# Fitting a nanobody to a charged corner of a PucR regulator

How does a protein grip a surface that water already serves so well? The site in question, on a PucR family transcriptional regulator from Actinomycetes, ran from a helix into a loop, with acidic and basic side chains crowded together. Any binder had to repay the cost of stripping water from those charges, and a group that attracted one residue risked repelling its neighbor.

The target sequence, possibly a single domain of the protein: MPERVPGAVLGTAPAVPWTRLAEGVRQARLAAEHGRTSGAPVASFADLAGRGLSALLDPETTGAFAEAALAPLVAADRTGPGDLVESLRVWLAAHGQWEPAAARLGVHRHTLRKRIRRAEDLLGRDLDSPGVRAELWLALHPPS

The starting binder, a nanobody of 112 residues: EVQLVESGGGLVQAGGSLRLSCVASGITIDDGRMAWYRQPPGNERDWVATIEDDDTTYADSVKGRFTVSRDNAKNTLYLQMNSLEPEDTATYYCWDFKHQIWGQGTLVTVSS

The predicted pose of the binder on its target:
């Protein structure tokens, strides 16, 4: 990685070496902790980061979270039209934008809004919350 | 401090009626999306009814028997429960989607 020089720097902004070193030590510690808990050898934190945040999460705990978080939607989909989980996934992928998500699903905007409000009712969560959206995104995309 | 406080629960015979109240303090509930949930003994919390503006929606199990409404002057959400059945026995909670807060619940017991 390009190194920053301590103190004032004219022109381009080279990396600050000791800031990079401190980050490297923390990243190495996290990779070692992940390797011990997962039982898989991990050579560096760069390997973990390249696989995304979900690779840093404990799969058993994340799987249990996903099951609990989505259970009301999965249950409703079994007894109804079967469209709530997929509608939620597509809507989140479209950044909560009604028209692009509705177009992807092949439905009118009003139909999609009813489905997402139904999902809110079943989940007891506010889907306009960025934190809730992030949690549900992780639940819908569990690590393999 | 924002709080929701449910009241109006109690023991009632099957076929009877109860009206639950959820009084909000620290927030205004005008036009907000709010809901009632219930947790039967030993079971998970189930959705009952939602109100947003003048629109109301209900779980199939309570449709036609329960009515959700609100009184903006009293900052209070209501659940009118008619034709109660033993299966309606639960602790009832109100929920405010915007502020993401629950009340403490009020117990409804429906005897045969």
């Amino acid at each position: 990685m390009p190194e920053r020089v301590p103190g004032a720097v004219l022109g381009t902004a080279p990396a600050v070496p000791w800031t990079r070193l401190a980050e490297g030590v923390r990243q190495a510690r996290l990779a070692a902790e992940h390797g011990r808990t997962s039982g898989a050898p991990v050579a560096s934190f760069a390997d973990l980061a390249g696989r995304g945040l979900s690779a840093l999460l404990d799969p058993e705990t994340t799987g249990a979270f996903a099951e609990a978080a989505l259970a009301p939607l999965v249950a409703a989909d079994r007894t109804g039209p079967g469209d709530l989980v997929e509608s939620l996934r597509v809507w989140l992928a479209a950044h909560g934008q009604w028209e692009p998500a509705a177009a992807r699903l092949g439905v009118h905007r009003h139909t999609l809004r009813k489905r997402i409000r139904r999902a809110e009712d079943l989940l007891g969560r506010d889907l306009d919350s960025p934190g809730v959206r992030a949690e549900l995104w992780l639940a819908l995309h569990p690590p393999s | 401090e924002v709080q929701l406080v449910e009241s109006g629960g109690g023991l009632v015979q099957a076929g009877g009626s109860l009206r639950l109240s959820c009084v909000a303090s620290g927030i205004t509930i005008d036009d907000g999306r709010m809901a009632w949930y219930r947790q039967p003994p030993g079971n998970e919390r189930d959705w009952v009814a939602t109100i947003e503006d003048d629109d109301t929606t209900y779980a199939d199990s309570v449709k036609g028997r329960f009515t959700v409404s609100r009184d903006n002057a009293k900052n209070t959400l209501y659940l009118q429960m008619n034709s109660l059945e033993p299966e309606d026995t639960a602790t009832y909670y109100c929920w405010d989607f915007k502020h993401q807060i629950w009340g403490q619940g009020t117990l409804v017991t429906v005897s045969s």

Numbering runs sequentially along each chain and follows no antibody scheme. All structures and binding effects described here were inferred by computation, and none was observed in an experiment.

At the outset, the binder's Arg33, Tyr37, Trp47, Thr50 and Glu52 met the target's helix around Arg117, Glu120 and Asp121. Its CDR3 residues Trp95, Phe97 and Gln100 lay along the target's loop from Gly124 to Asp126. Each candidate was made from the best design so far, the incumbent, and compared with it.

## 1. G32L

The binder's Gly32, in CDR1, had no lasting contact with the target. With leucine there, predicted affinity rose, and the candidate became the incumbent. Leu32 made no steady contact either, so the interface offered no direct explanation. Leucine may have restrained the backbone beside the binder's Arg33.

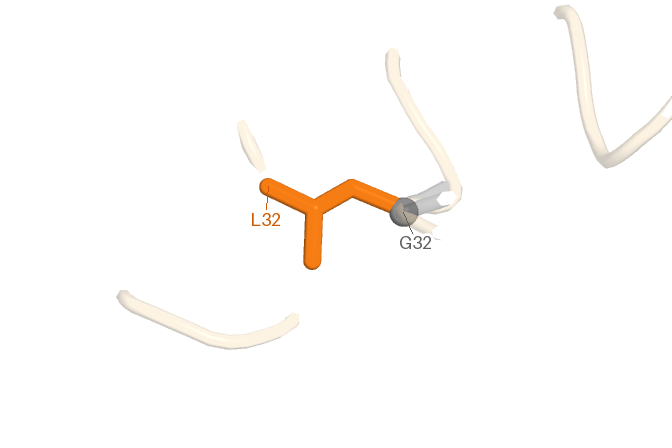
G32L, with no target residue near enough to draw; close-ups show the old side chain in gray, the new in orange and target residues in blue. Only one of the repeated predictions is pictured each time, with dashes for its possible hydrogen bonds; the text counts only contacts that most of the models share.

## 2. F97V

Phe97, in the binder's CDR3, rested against the target's Glu120, Gly124 and Arg125. The valine candidate scored far below the incumbent and could not be placed reliably on the target. A short, branched side chain probably could not cover the stretch that the flat ring had spanned.

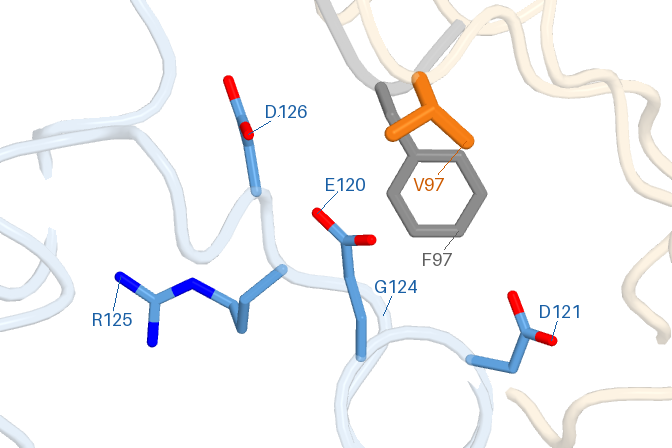
F97V beside target Glu120, Gly124 and Arg125.

## 3. R33Q

The binder's Arg33, in CDR1, formed salt bridges with the target's Glu120 and Asp121. It also lay against target Arg117, despite their like charges, and hydrogen-bonded to its backbone. Glutamine brought a steep fall in predicted affinity, and no dependable pose emerged. An amide can donate hydrogen bonds, but it offers the acids no countercharge, which was the likely trouble.

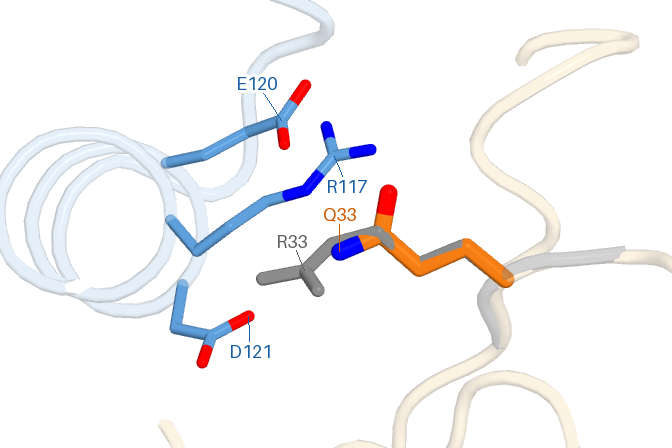
R33Q overlaid on the earlier pose, with target Arg117, Glu120 and Asp121.

## 4. R33N

The same binder arginine, paired with the target's Glu120 and Asp121, next became asparagine. This candidate also scored far below the incumbent, its position on the target uncertain. Asparagine gave up both reach and charge, and the two amides together suggested that polarity alone was insufficient.

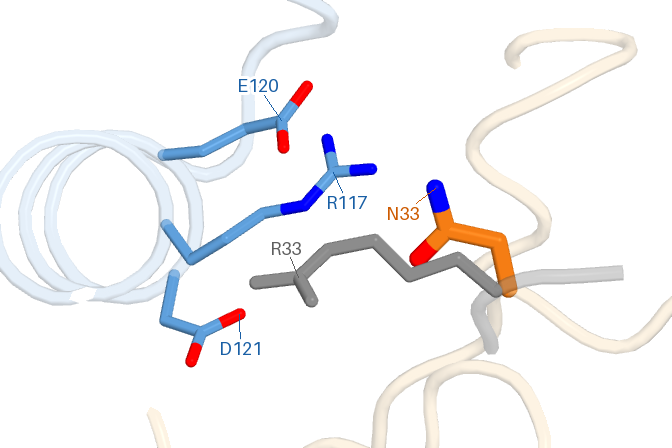
R33N overlaid on the earlier pose, with target Arg117, Glu120 and Asp121.

## 5. T50G

Thr50, in the binder's CDR2, sat against the target's Asp121 and hydrogen-bonded to it. Predicted affinity fell sharply with glycine, and the model found no convincing arrangement for the complex. Removing the hydroxyl presumably deprived a sheltered carboxylate of a partner, although glycine might also have loosened the binder's strand.

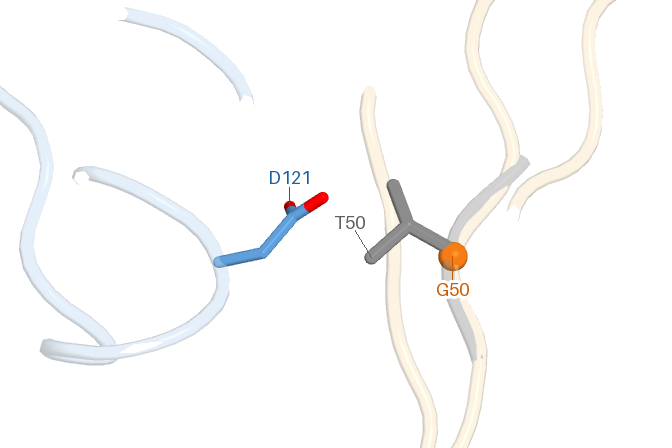
T50G overlaid on the earlier pose, with target Asp121.

## 6. D31G + E52R

The binder's Asp31, in CDR1, had no steady partner, while its Glu52, in CDR2, formed salt bridges with the target's Arg113 and Arg117. Together the replacements scored above the incumbent, and both were carried forward.

The pose shifted. Gly31 stayed clear of the target, Arg52 paired with target Glu120, and the binder's Asp55 picked up target Arg117. The binder's Arg33 left that arginine, while its Tyr37 and Trp95 gained hydrogen bonds to the backbone of target Gly124. A more positive binder plausibly suited the site's acids, but neither replacement could be credited alone.

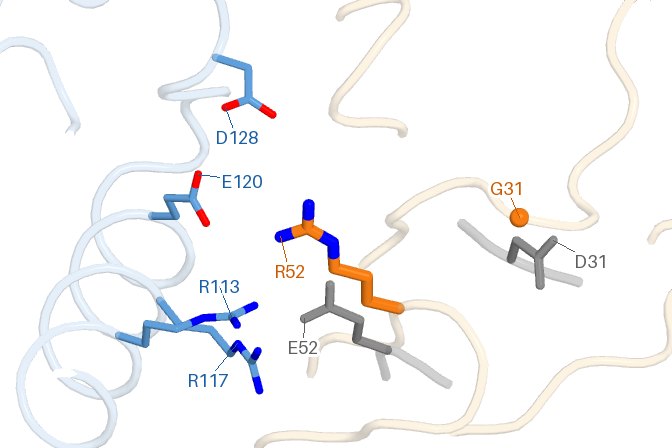
D31G + E52R with target Arg113, Arg117, Glu120 and Asp128.

## 7. F97S

In the new pose, the binder's Phe97 lay over the target's Gly124 and Arg125. Serine lowered predicted affinity. It only grazed target Asp126, and the binder shifted, losing the hydrogen bonds from Tyr37 and Trp95 to target Gly124. The binder's Arg33 found extra contacts, but these apparently did not make up for the missing ring.

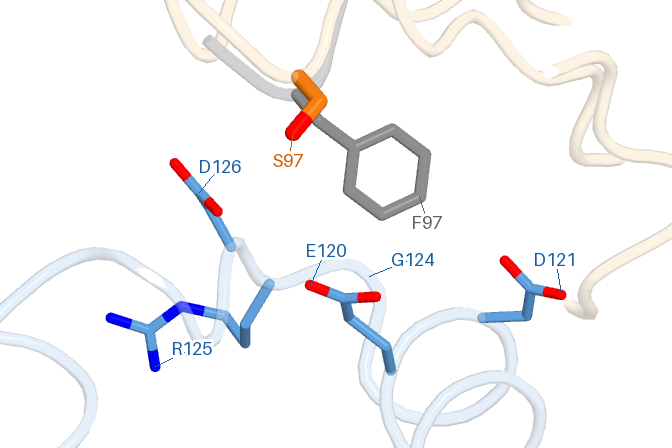
F97S near target Gly124, Arg125 and Asp126.

## 8. A59P

Ala59, in the binder's CDR2, just brushed the target's Arg118. The proline candidate scored level with the incumbent and was not kept. Pro59 had no steady contact, though the binder's Arg52 now leaned on target Arg117. This peripheral position seemed to contribute little with either residue.

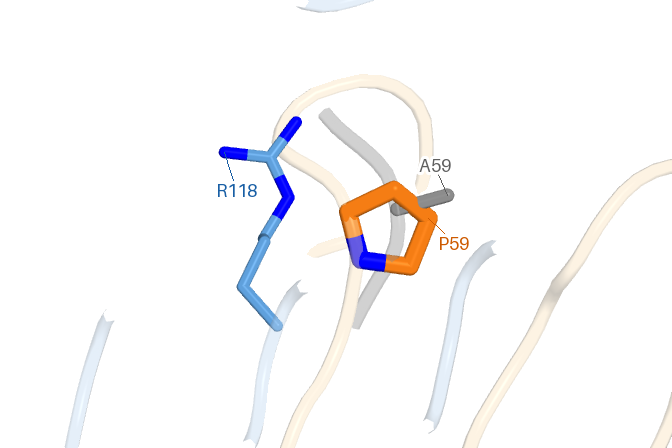
A59P beside target Arg118.

## 9. D30S

The binder's Asp30, in CDR1, made no sustained contact with the target. On its replacement by serine, predicted affinity rose substantially, giving a new incumbent.

Ser30 had no steady contact either, but other binder residues adjusted. Arg33 settled against target Glu120 and gained a salt bridge with Asp128, Arg52 hydrogen-bonded to the backbone of target Arg117, and Tyr37 lost its bond to target Gly124. Electrostatic forces act beyond touching distance, so removing a negative charge may have eased the approach of CDR1 to the target's acids.

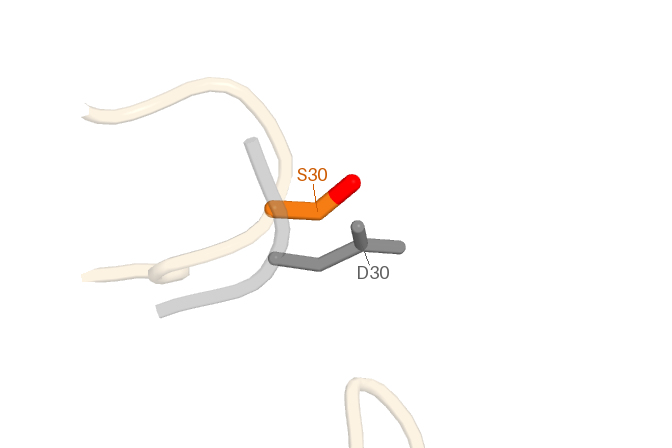
D30S, with no target residue close enough to be drawn.

## 10. R33K

By now the binder's Arg33 lay against the target's Glu120 and formed salt bridges with Glu120, Asp126 and Asp128. Lysine left predicted affinity essentially unchanged, and arginine stayed. Lys33 preserved all those contacts, and the binder's Asp54 gained a salt bridge with target Arg113. A positive charge on a long arm seemed to matter more than the shape of its tip.

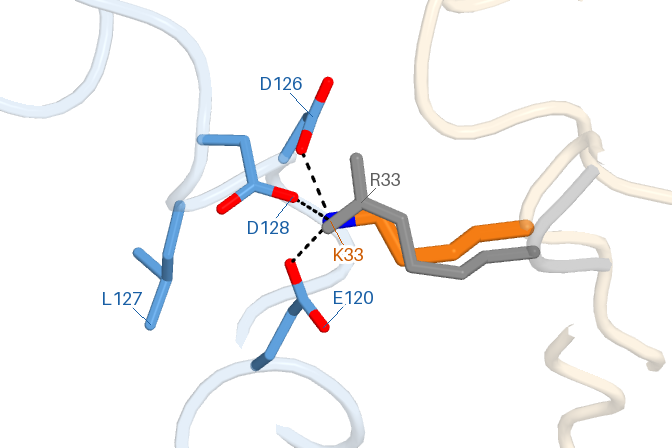
R33K among target Glu120, Asp126 and Asp128.

## 11. R33H

Histidine was tried next in place of the binder's Arg33, facing the same acidic cluster. The candidate scored far below the incumbent. His33 still touched target Glu120, but its salt bridges were gone. Histidine is shorter and mostly uncharged at neutral pH, so the result fitted the pattern of the amides and lysine: contact without charge appeared inadequate.

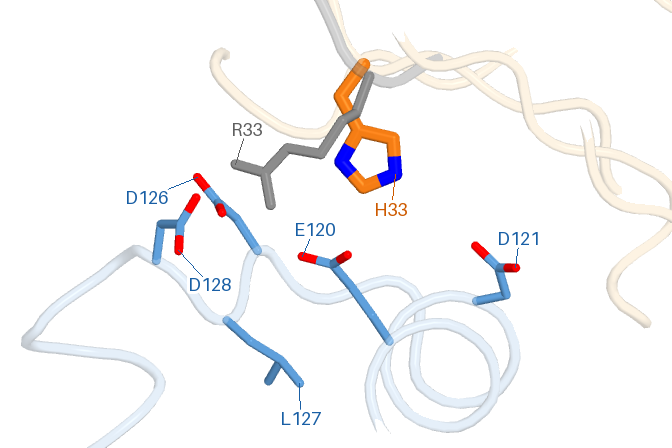
R33H among target Glu120, Asp126 and Asp128.

## 12. T57Y + W95L

The binder's Thr57, in CDR2, hydrogen-bonded to the target's Asp121, and its Trp95, in CDR3, to the backbone of target Gly124. Replacing both produced a large fall in predicted affinity.

Tyr57 scarcely reached Asp121, while Leu95 touched Gly124 but lacked tryptophan's ring NH to donate. The binder's Arg33 also lost target Asp126 and Asp128. Either missing hydrogen bond could have unsettled the interface, and their effects could not be separated.

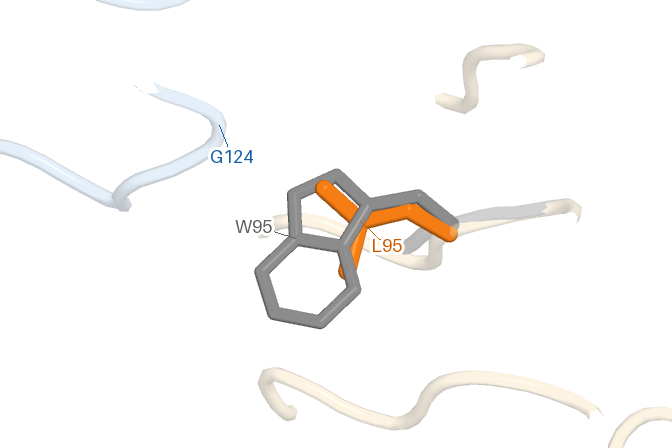
W95L beside target Gly124, with the old binder overlaid on the new pose.

## 13. T57R

Here the binder's Thr57, with its hydrogen bond to target Asp121, was replaced on its own. The arginine candidate ended up far below the incumbent. Arg57 did form a salt bridge with Asp121, but it also pressed against the target's positive Arg117. Meanwhile the binder's Arg52 lost its bond to that residue's backbone, and Arg33 lost target Asp128. As with tyrosine, a bulky side chain probably fitted poorly where a small hydroxyl had served.

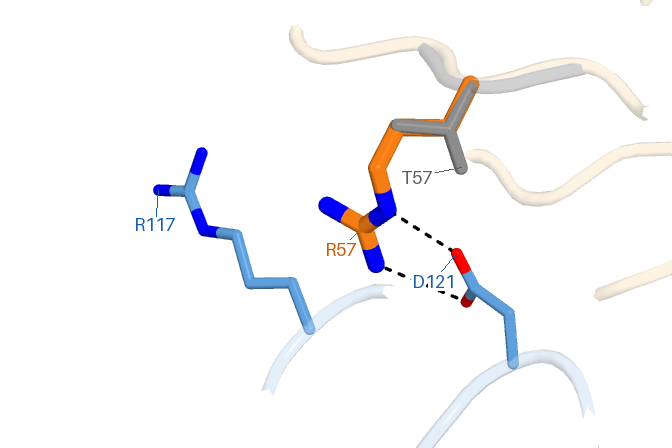
T57R with target Arg117 and Asp121, the old binder overlaid on the new pose.

## 14. T50K + F97L

The binder's Thr50 hydrogen-bonded to target Asp121, and its Phe97 covered target Glu120, Gly124, Arg125 and Asp126. Predicted affinity fell heavily for the pair, and no trustworthy pose was found. Lysine may have been too long for its place, or leucine a poor substitute for a flat ring. The candidate could not distinguish these possibilities.

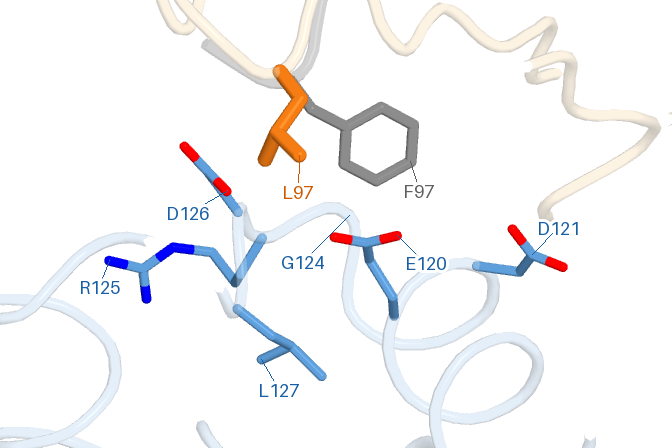
F97L overlaid on the earlier pose, with target Glu120, Gly124, Arg125 and Asp126.

## 15. F97P

The binder's Phe97, spanning target Glu120 and the loop beyond, was next exchanged for proline. This scored far below the incumbent. Pro97 merely skimmed target Arg125 and Asp126, and the binder's Arg33 traded target Asp126 and Asp128 for Asp121 and the backbone of Arg125. The aromatic ring may therefore have helped position that arginine as well as covering the loop.

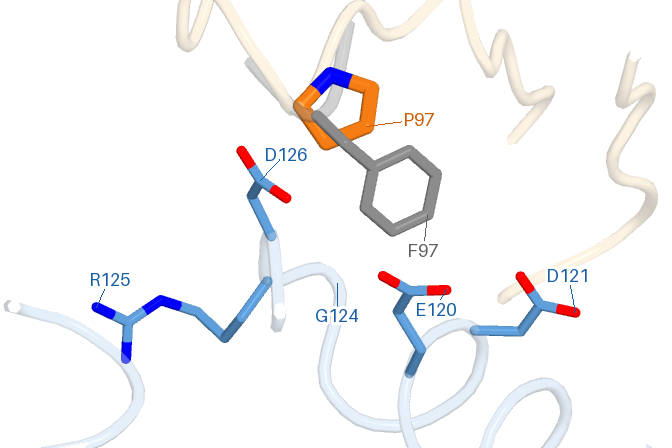
F97P near target Glu120, Arg125 and Asp126.

## 16. R52D

The binder's Arg52 now formed salt bridges with target Glu120 and Asp121, while lying along Arg117 and bonding to its backbone. Aspartate caused a deep fall in predicted affinity. Asp52 held no steady contact, and the binder's Arg33 moved toward target Arg117, abandoning Asp126 and Asp128. A short acid was probably unsuited to the helix's carboxylates, and one arginine seemed unable to serve both helix and loop.

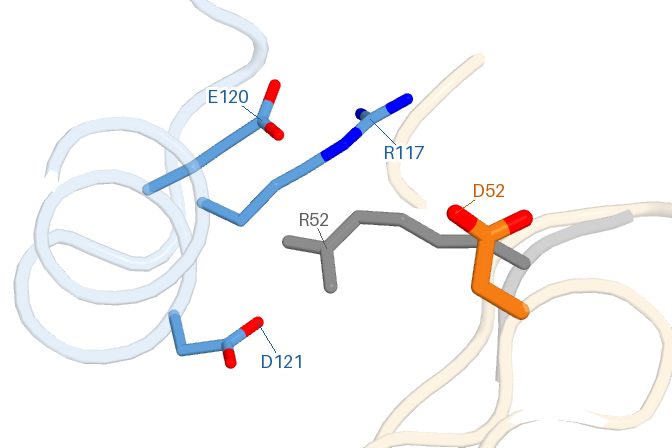
R52D with target Arg117, Glu120 and Asp121.

## 17. F97R

Arginine was then tried in place of the binder's Phe97, which lay against target Glu120, Gly124, Arg125 and Asp126. The candidate scored far below the incumbent, with no well-defined pose. Even with acids nearby, a flexible cation apparently could not replace the aromatic face, and it may have been repelled by the target's Arg125.

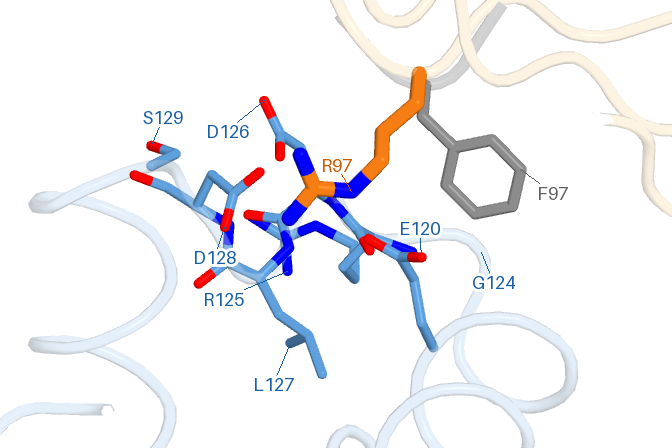
F97R overlaid on the earlier pose, with target Glu120, Arg125, Asp126 and Asp128.

## 18. Q100P

Gln100, in the binder's CDR3, made only glancing contact with the target's Arg125 and Asp126. Predicted affinity rose with proline, and the replacement was kept. Pro100 had no steady target contact, so the contacts did not account for the gain. Stiffening of the loop that carries Phe97 was one possibility.

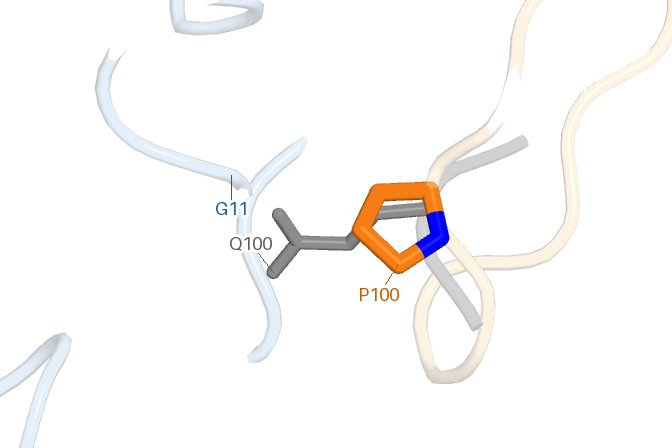
Q100P near target Gly11, with the old binder overlaid on the new pose.

## What the predictions favored

The best design combined D30S, D31G, G32L, E52R and Q100P. It scored far above the starting nanobody, and its interface was modelled with confidence.

Its sequence: EVQLVESGGGLVQAGGSLRLSCVASGITISGLRMAWYRQPPGNERDWVATIRDDDTTYADSVKGRFTVSRDNAKNTLYLQMNSLEPEDTATYYCWDFKHPIWGQGTLVTVSS

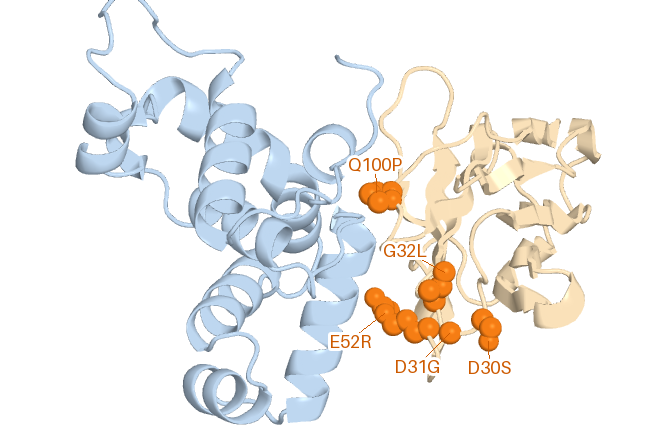
The final complex, with the target in pale blue, the binder in pale orange and side chains that differ from the start as orange spheres.

The predictions favored long, positive side chains aimed at the target's acids: arginine or lysine at binder position 33 for Glu120, Asp126 and Asp128, and arginine at 52 for Glu120 and Asp121. Small hydroxyl groups suited binder positions 50 and 57, beside target Asp121. Phenylalanine at 97 covered the target's loop better than any alternative tried. The binder's Tyr37, Trp47 and Trp95 completed the aromatic surface, with Tyr37 and Trp95 bonding to the target backbone, though none of these was tested alone.

Placement of charge appeared decisive. The binder's Asp54 and Asp55 paired with target Arg117, yet the models preferred a CDR1 without its acid at 30, and perhaps at 31. They counseled against neutral residues at binder position 33, aspartate at 52, glycine at 50, bulk at 57, and giving up the aromatic ring at 97.